Student: The target is a YncE family protein from Myxococcus.

Target sequence: MDPRFSARGPGMSAVGPAGIALAPDGSTLVINTFGPGRLFVIRPGTRGQGPSVREVSLPRRLENPDGMRFAPDGRLLLVEGATRSGDGRLVRIDVLGKSRGAKVLEVLASGMESPVNLTVSDEGTVWVTEARLRDRILRGPEAALPQVFWVASLPLPR

Starting minibinder: MRIRIDVFIGADISERDLRRILRELRRLGYRVSMPSRTYGDDGRRVVEVEKEFTDVELSQHRDIVDDVIDEVADVLGDDVEFFMEVEILPPN

The predicted pose of the binder on its target:
């Protein structure tokens, strides 16, 4: 149960802003890269084998993926900050599935302002922080920060 | 409700197979279009499909979405590499 990543393992290559989520099995990790927007599944090694890294095939590049959490049903939820487009999204992807569902990205909400992180309750409510940071990301520390941020919620559809 | 799916199809699909897919989706009642651009470095083809469902109760929505996903996937078949982006939208 205590998987070890070597200092030279795939986890050492995750530089810059990256989201991370631990799968329900307690040992499989999913990480993202903020730009270009990619996802990777990392599984711990077994006896005689080192850890494995698999890039998730996606319908499209994610636009600045950030916070991630696994829903109770084992599907991955993540937010796309959408720095360029401004159309922040909450998406669901069955990254660990082996059926046709693993080829499907669902957009559960759109039009969010710089969503950064999320959580999901046991009762199936998703809470998303909208940090409204697009100007700061695009123009640097001299850009004005908003004085107000939002927390959005929605029921997680089956 | 209205379901919109962007289907991303591997660049190696033959034009004949692509035409067959488009024709079958239209026969099943989908509005089908192809954006003028390919997607990504690998040149995936993008097909946009859409279908509107009227007079459905909210409790039926997930089953309908799942049925649509399965139906579209069945048209594409096991021999075609594809991915889907699915969004549920309000009716027009």
């Amino acid at each position: 149960m205590d998987p070890r990543f070597s200092a030279r393992g795939p986890g050492m290559s995750a530089v810059g802003p990256a989201g991370i989520a631990l799968a329900p099995d307690g040992s499989t990790l999913v990480i993202n890269t903020f730009g270009p927007g990619r996802l990777f599944v990392i599984r711990p090694g077994t006896r005689g084998q080192g850890p494995s890294v698999r890039e998730v095939s996606l319908p499209r590049r994610l636009e600045n993926p950030d916070g991630m959490r696994f829903a109770p049903d084992g599907r991955l939820l993540l937010v796309e900050g959408a720095t360029r487009s401004g159309d922040g999204r909450l998406v669901r992807i069955d990254v660990l599935g082996k059926s046709r569902g693993a080829k499907v990205l669902e957009v559960l909400a759109s039009g969010m302002e710089s969503p950064v992180n999320l959580t999901v309750s046991d009762e199936g409510t998703v809470w998303v922080t909208e940090a409204r940071l697009r100007d700061r990301i695009l123009r640097g520390p001299e850009a004005a920060l908003p004085q107000v941020f939002w927390v959005a919620s929605l029921p997680l559809p089956r | 409700m209205r379901i919109r799916i962007d289907v991303f199809i591997g660049a190696d699909i033959s034009e004949r197979d692509l035409r067959r897919i488009l024709r079958e989706l239209r026969r099943l009642g989908y509005r089908v279009s192809m954006p003028s651009r390919t997607y990504g470095d690998d040149g995936r083809r993008v097909v946009e499909v859409e279908k509107e469902f009227t007079d459905v109760e909210l409790s039926q929505h997930r089953d309908i979405v799942d049925d649509v996903i399965d139906e579209v996937a069945d048209v594409l078949g096991d021999d075609v590499e594809f991915f889907m982006e699915v969004e549920i939208l309000p009716p027009n």

Tutor: Every structure and every effect on binding here is a computational prediction, not a measurement.

Student: The first round is R62V, in the binder's second helix. What does that do?

Tutor: Arg62 forms a salt bridge with the target's Glu106, lies near its like-charged Arg92, and meets its Arg158 through packing and a hydrogen bond to the backbone. With valine, predicted affinity falls sharply. No reliable placement emerges, perhaps because a short, neutral side chain cannot replace those polar links.

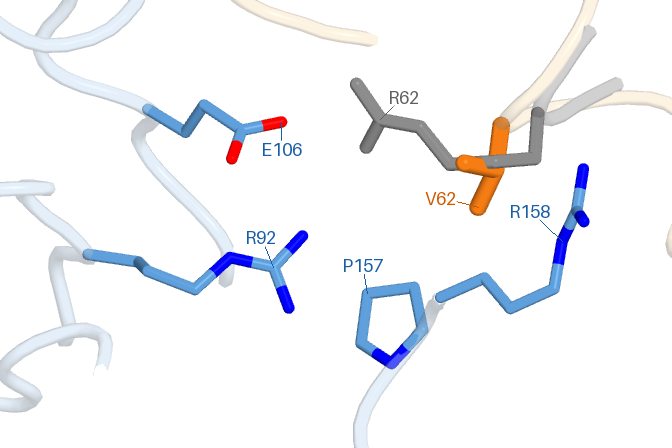
R62V overlaid on the earlier pose, with the old side chain gray, the new one orange, and target Arg92, Glu106 and Arg158 blue. The close-ups each come from a single predicted structure, whose polar contacts are dashed; the description keeps to bonds found in a majority of the models.

Student: What about V86K, in the third strand?

Tutor: Val86 rests against target Val104 and pairs its backbone with target Leu105 and Val107. The variant ranks far lower. Its position is uncertain; a long, positive side chain may fit poorly where the strands join.

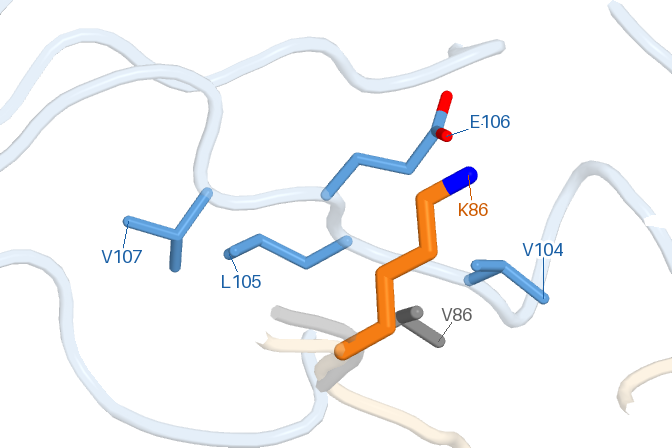
V86K on the earlier pose, beside target Val104 through Val107.

Student: And G40Y?

Tutor: Gly40 sits in a loop with no consistent target contact. Computed binding goes up, making this the current lead. Tyr40 lies against target Arg60, probably supplying packing surface that glycine lacks.

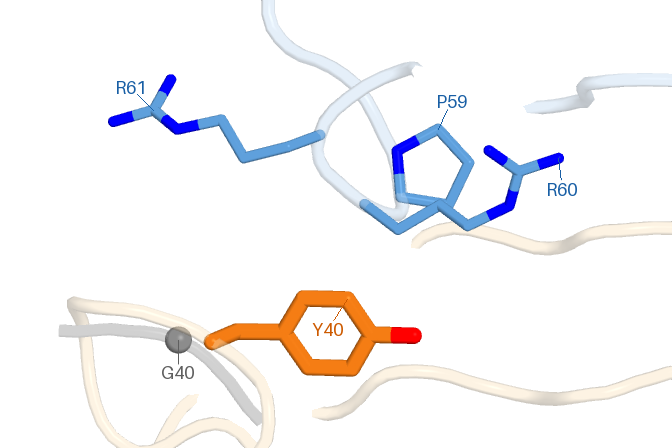
G40Y with target Pro59, Arg60 and Arg61.

Student: How does R44L+F83Y fare?

Tutor: Loop residue Arg44 hydrogen-bonds to the target backbone at Leu58 and Pro59, while Phe83, in the third strand, touches target Ser57, Leu58, Pro59 and Lys103. The pair is predicted to impair binding severely. There is no dependable complex to inspect, and either change could be responsible.

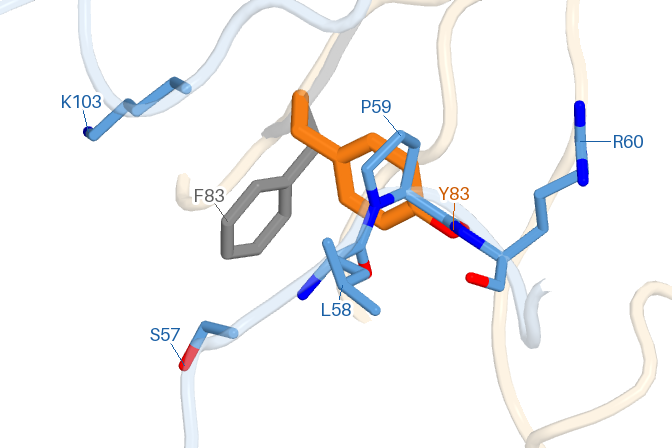
F83Y on the earlier pose, near target Ser57, Leu58, Pro59 and Lys103.

Student: What happens with R62M?

Tutor: This replaces the arginine that engages target Glu106 and Arg158, and the design ranks far below the current lead. Met62 only grazes that patch, and binder Arg44 loses its bond to target Leu58. Length without charge seems insufficient.

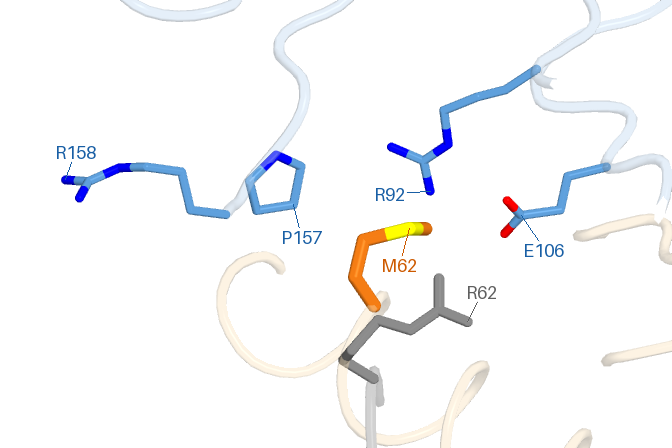
R62M with target Arg92, Glu106, Pro157 and Arg158.

Student: And E85A, in the third strand?

Tutor: Glu85 packs against target Arg60, Leu105 and Val107, forming a salt bridge with the arginine. Computed binding goes down steeply. The binder cannot be placed reliably, plausibly because alanine gives up both charge and reach.

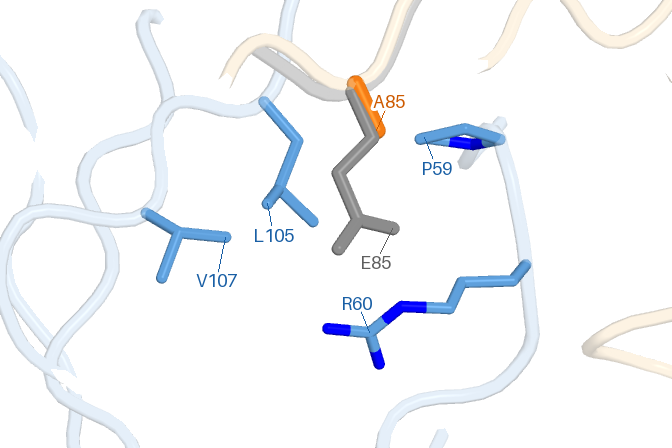
E85A on the earlier pose, by target Arg60, Leu105 and Val107.

Student: What does F82W do?

Tutor: In the current lead, loop residue Phe82 just brushes target Lys103. The variant is expected to be a stronger binder, so the change is kept. Trp82 contacts target Arg100 and Lys103, its larger ring probably covering more of their long side chains.

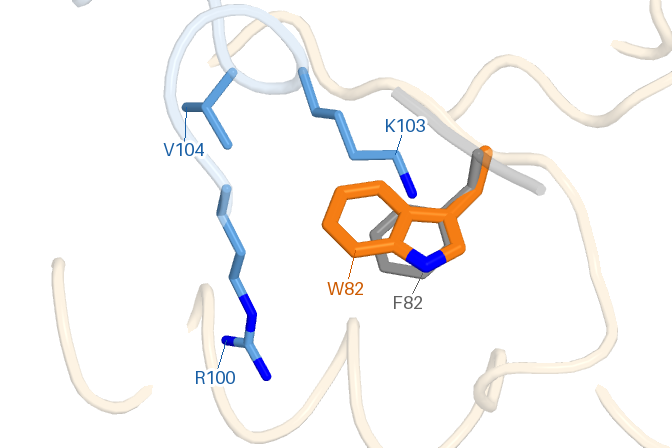
F82W with target Arg100, Lys103 and Val104.

Student: How about F8Y+G10P?

Tutor: Phe8, in the first strand, sits against target Pro59 and Arg60; loop residue Gly10 has no regular partner. Predicted affinity rises, and both changes join the current lead. Tyr8 keeps the same partners and Pro10 gains none, so contacts don't explain the gain, and neither change can take sole credit.

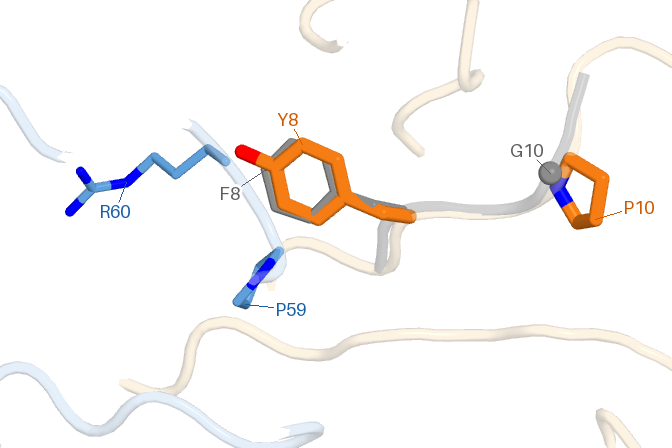
F8Y+G10P with target Pro59 and Arg60.

Student: What comes of E85Q?

Tutor: Glu85 still pairs with target Arg60 and touches target Leu105 and Val107. Glutamine ranks far lower. The binder shifts, leaving Gln85 without a stable contact, while Tyr40 loses target Arg61, by now its partner, and Trp82 loses target Arg100. Since glutamine is similar in size, the missing charge is the likely cause.

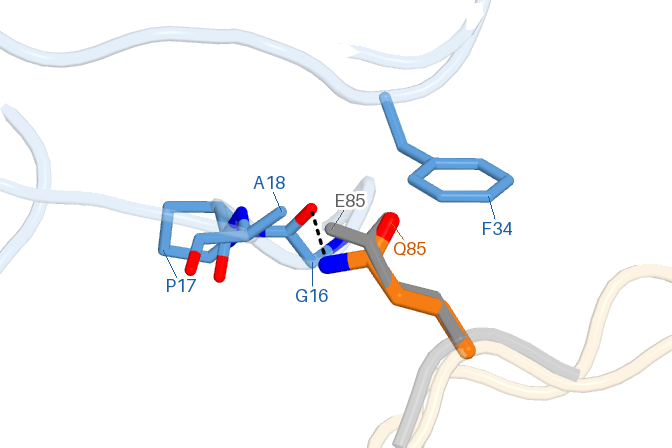
E85Q with the old binder overlaid on the new pose, near target Gly16, Pro17, Ala18 and Phe34.

Student: And R62V, this time on the current lead?

Tutor: Arg62 bridges to target Glu106 and leans on target Arg158, with the target's Arg75 and Arg92 nearby. Predicted affinity falls. Val62 still touches Arg158, but the binder moves: its own Leu58 gains contacts with the target's tail, while Tyr8, Tyr40 and Arg44 each lose one. The salt bridge may help set the orientation.

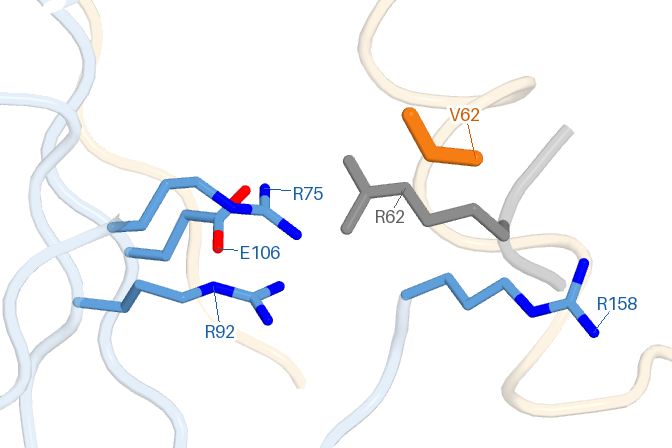
R62V with target Arg75, Arg92, Glu106 and Arg158.

Student: What about I69W+M84Y?

Tutor: Ile69, in the second helix, touches target Val104, and Met84, in the third strand, pairs its backbone with target Lys103 and Leu105. This is expected to be a much weaker binder. No convincing arrangement appears; either larger ring, or both, might crowd the interface.

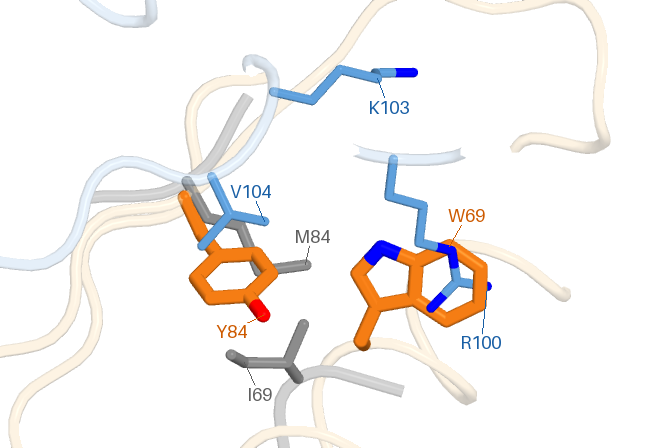
I69W+M84Y on the earlier pose, beside target Arg100, Lys103 and Val104.

Student: How does R62Y compare?

Tutor: Again the arginine's partners are target Glu106 and Arg158, and computed binding drops a long way. Tyr62 packs against Arg158 without the salt bridge. Binder Tyr40 gains a hydrogen bond to the backbone of target Leu58, but Tyr8 loses target Arg60. A ring apparently cannot stand in for the charge.

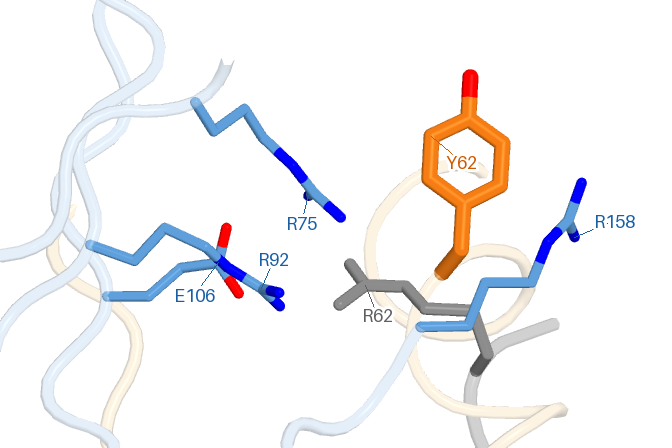
R62Y with target Arg75, Arg92, Glu106 and Arg158.

Student: And D74E, in the second helix?

Tutor: Asp74 pairs with target Arg100 in the starting design, but has no lasting contact in the current lead. The ranking is essentially unchanged, and aspartate stays. Glu74 finds no partner either, which probably makes the extra length irrelevant.

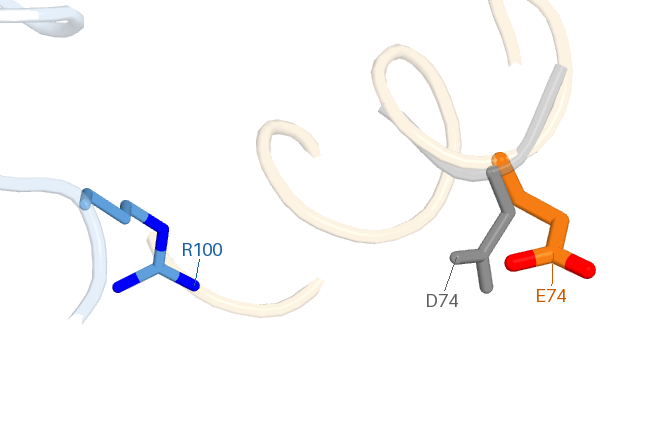
D74E with target Arg100.

Student: What does W82E do?

Tutor: Trp82 lies against target Arg100 and Lys103. Glutamate is predicted to impair binding. Yet Glu82 forms a salt bridge with Arg100, binder Glu81 forms one with Lys103, and binder Ile69 gains contact with Arg100. Broad packing here seems worth more than those charge pairs.

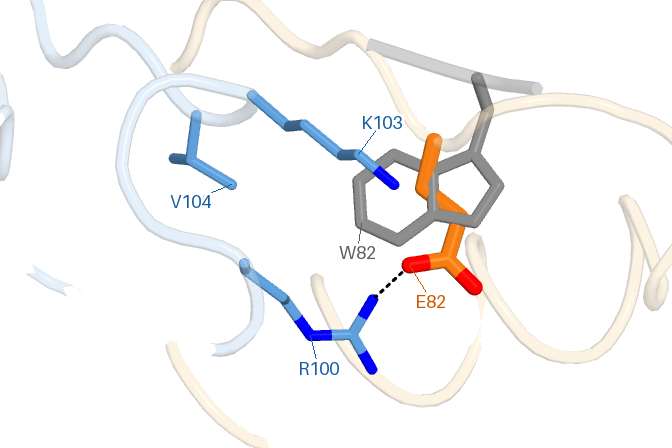
W82E with target Arg100, Lys103 and Val104.

Student: How about E85D?

Tutor: Glu85 reaches target Arg60, Leu105 and Val107. With aspartate, predicted affinity plunges. The binder has no trustworthy placement despite keeping the charge, suggesting that length matters too.

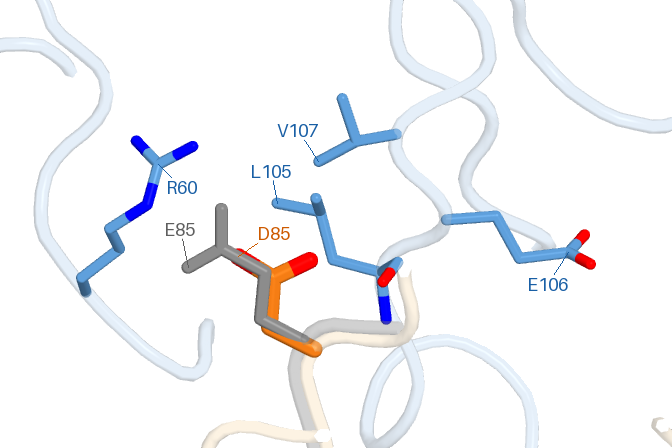
E85D on the earlier pose, by target Arg60, Leu105 and Val107.

Student: And W82A?

Tutor: This removes the ring that meets target Arg100 and Lys103, and the design ranks far lower. Ala82 scarcely reaches Lys103, and binder Asp70 loses its salt bridge to Arg100. Alanine likely offers neither tryptophan's surface nor glutamate's partial compensation through charge.

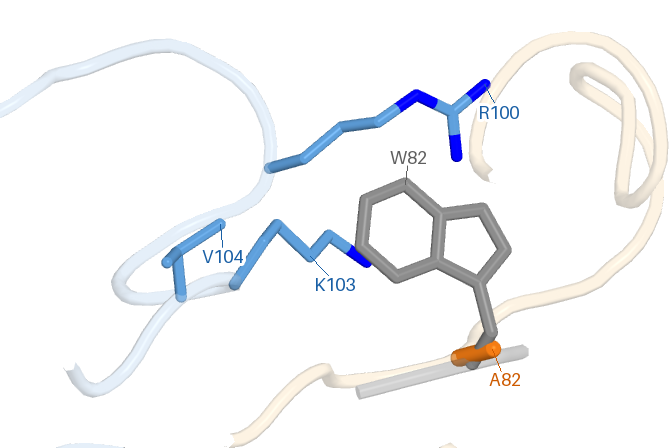
W82A with target Arg100, Lys103 and Val104.

Student: What happens with V86L?

Tutor: Val86 now contributes backbone hydrogen bonds to target Leu105 and Val107. Computed binding holds about level, so valine remains. Leu86 keeps both bonds. Given the lysine result, the site seems to accept a similar hydrophobic residue, though not just any side chain.

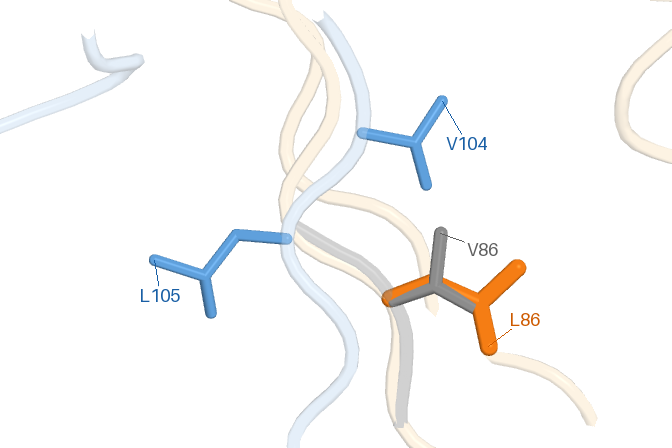
V86L with target Val104 and Leu105.

Student: And Y8F+D66E?

Tutor: Tyr8 touches target Pro59 and Arg60, while Asp66, in the second helix, has no persistent contact. The pair is predicted to impair binding greatly. Phe8 retains only Pro59, and Glu66 skims target Arg158. The tyrosine hydroxyl may matter, but this round cannot separate the two changes.

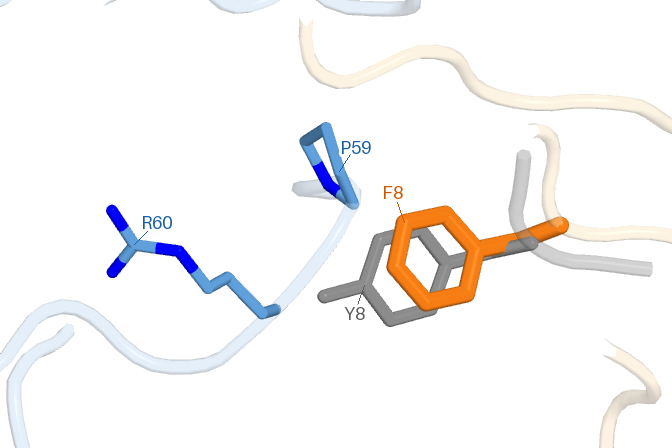
Y8F with target Pro59 and Arg60.

Student: Which design comes out best overall?

Tutor: The one carrying F8Y+G10P+G40Y+F82W, which ranks far higher than the start and has a confidently predicted interface.

Final sequence: MRIRIDVYIPADISERDLRRILRELRRLGYRVSMPSRTYYDDGRRVVEVEKEFTDVELSQHRDIVDDVIDEVADVLGDDVEWFMEVEILPPN

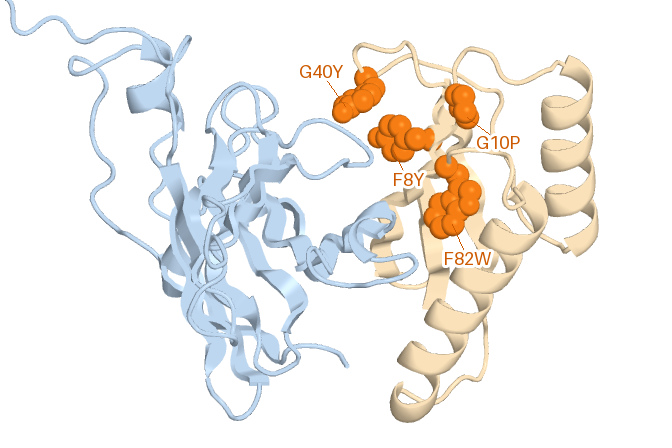
The final complex, with the target pale blue, the binder pale orange, and side chains that differ from the start as orange spheres.

Student: So what does this target want from a binder?

Tutor: The predictions favor a strand that pairs, through the backbones of binder Met84 and Val86, with target Lys103, Leu105 and Val107. Valine or leucine suits position 86. Two salt bridges appear central: binder Arg62 to target Glu106, and binder Glu85 to target Arg60. Every replacement tried at either position ranks lower, even glutamine and aspartate at 85.

They also favor aromatic rings against the target's long, positive side chains: Trp82 on its Arg100 and Lys103, Tyr40 on its Arg61 and, less certainly, Tyr8 on its Arg60 and neighboring Pro59. A positive patch does not automatically call for an acid, as position 82 shows.

The predictions argue against shrinking Trp82 or putting lysine at 86. They also disfavor R44L+F83Y, I69W+M84Y and Y8F+D66E, though only as pairs.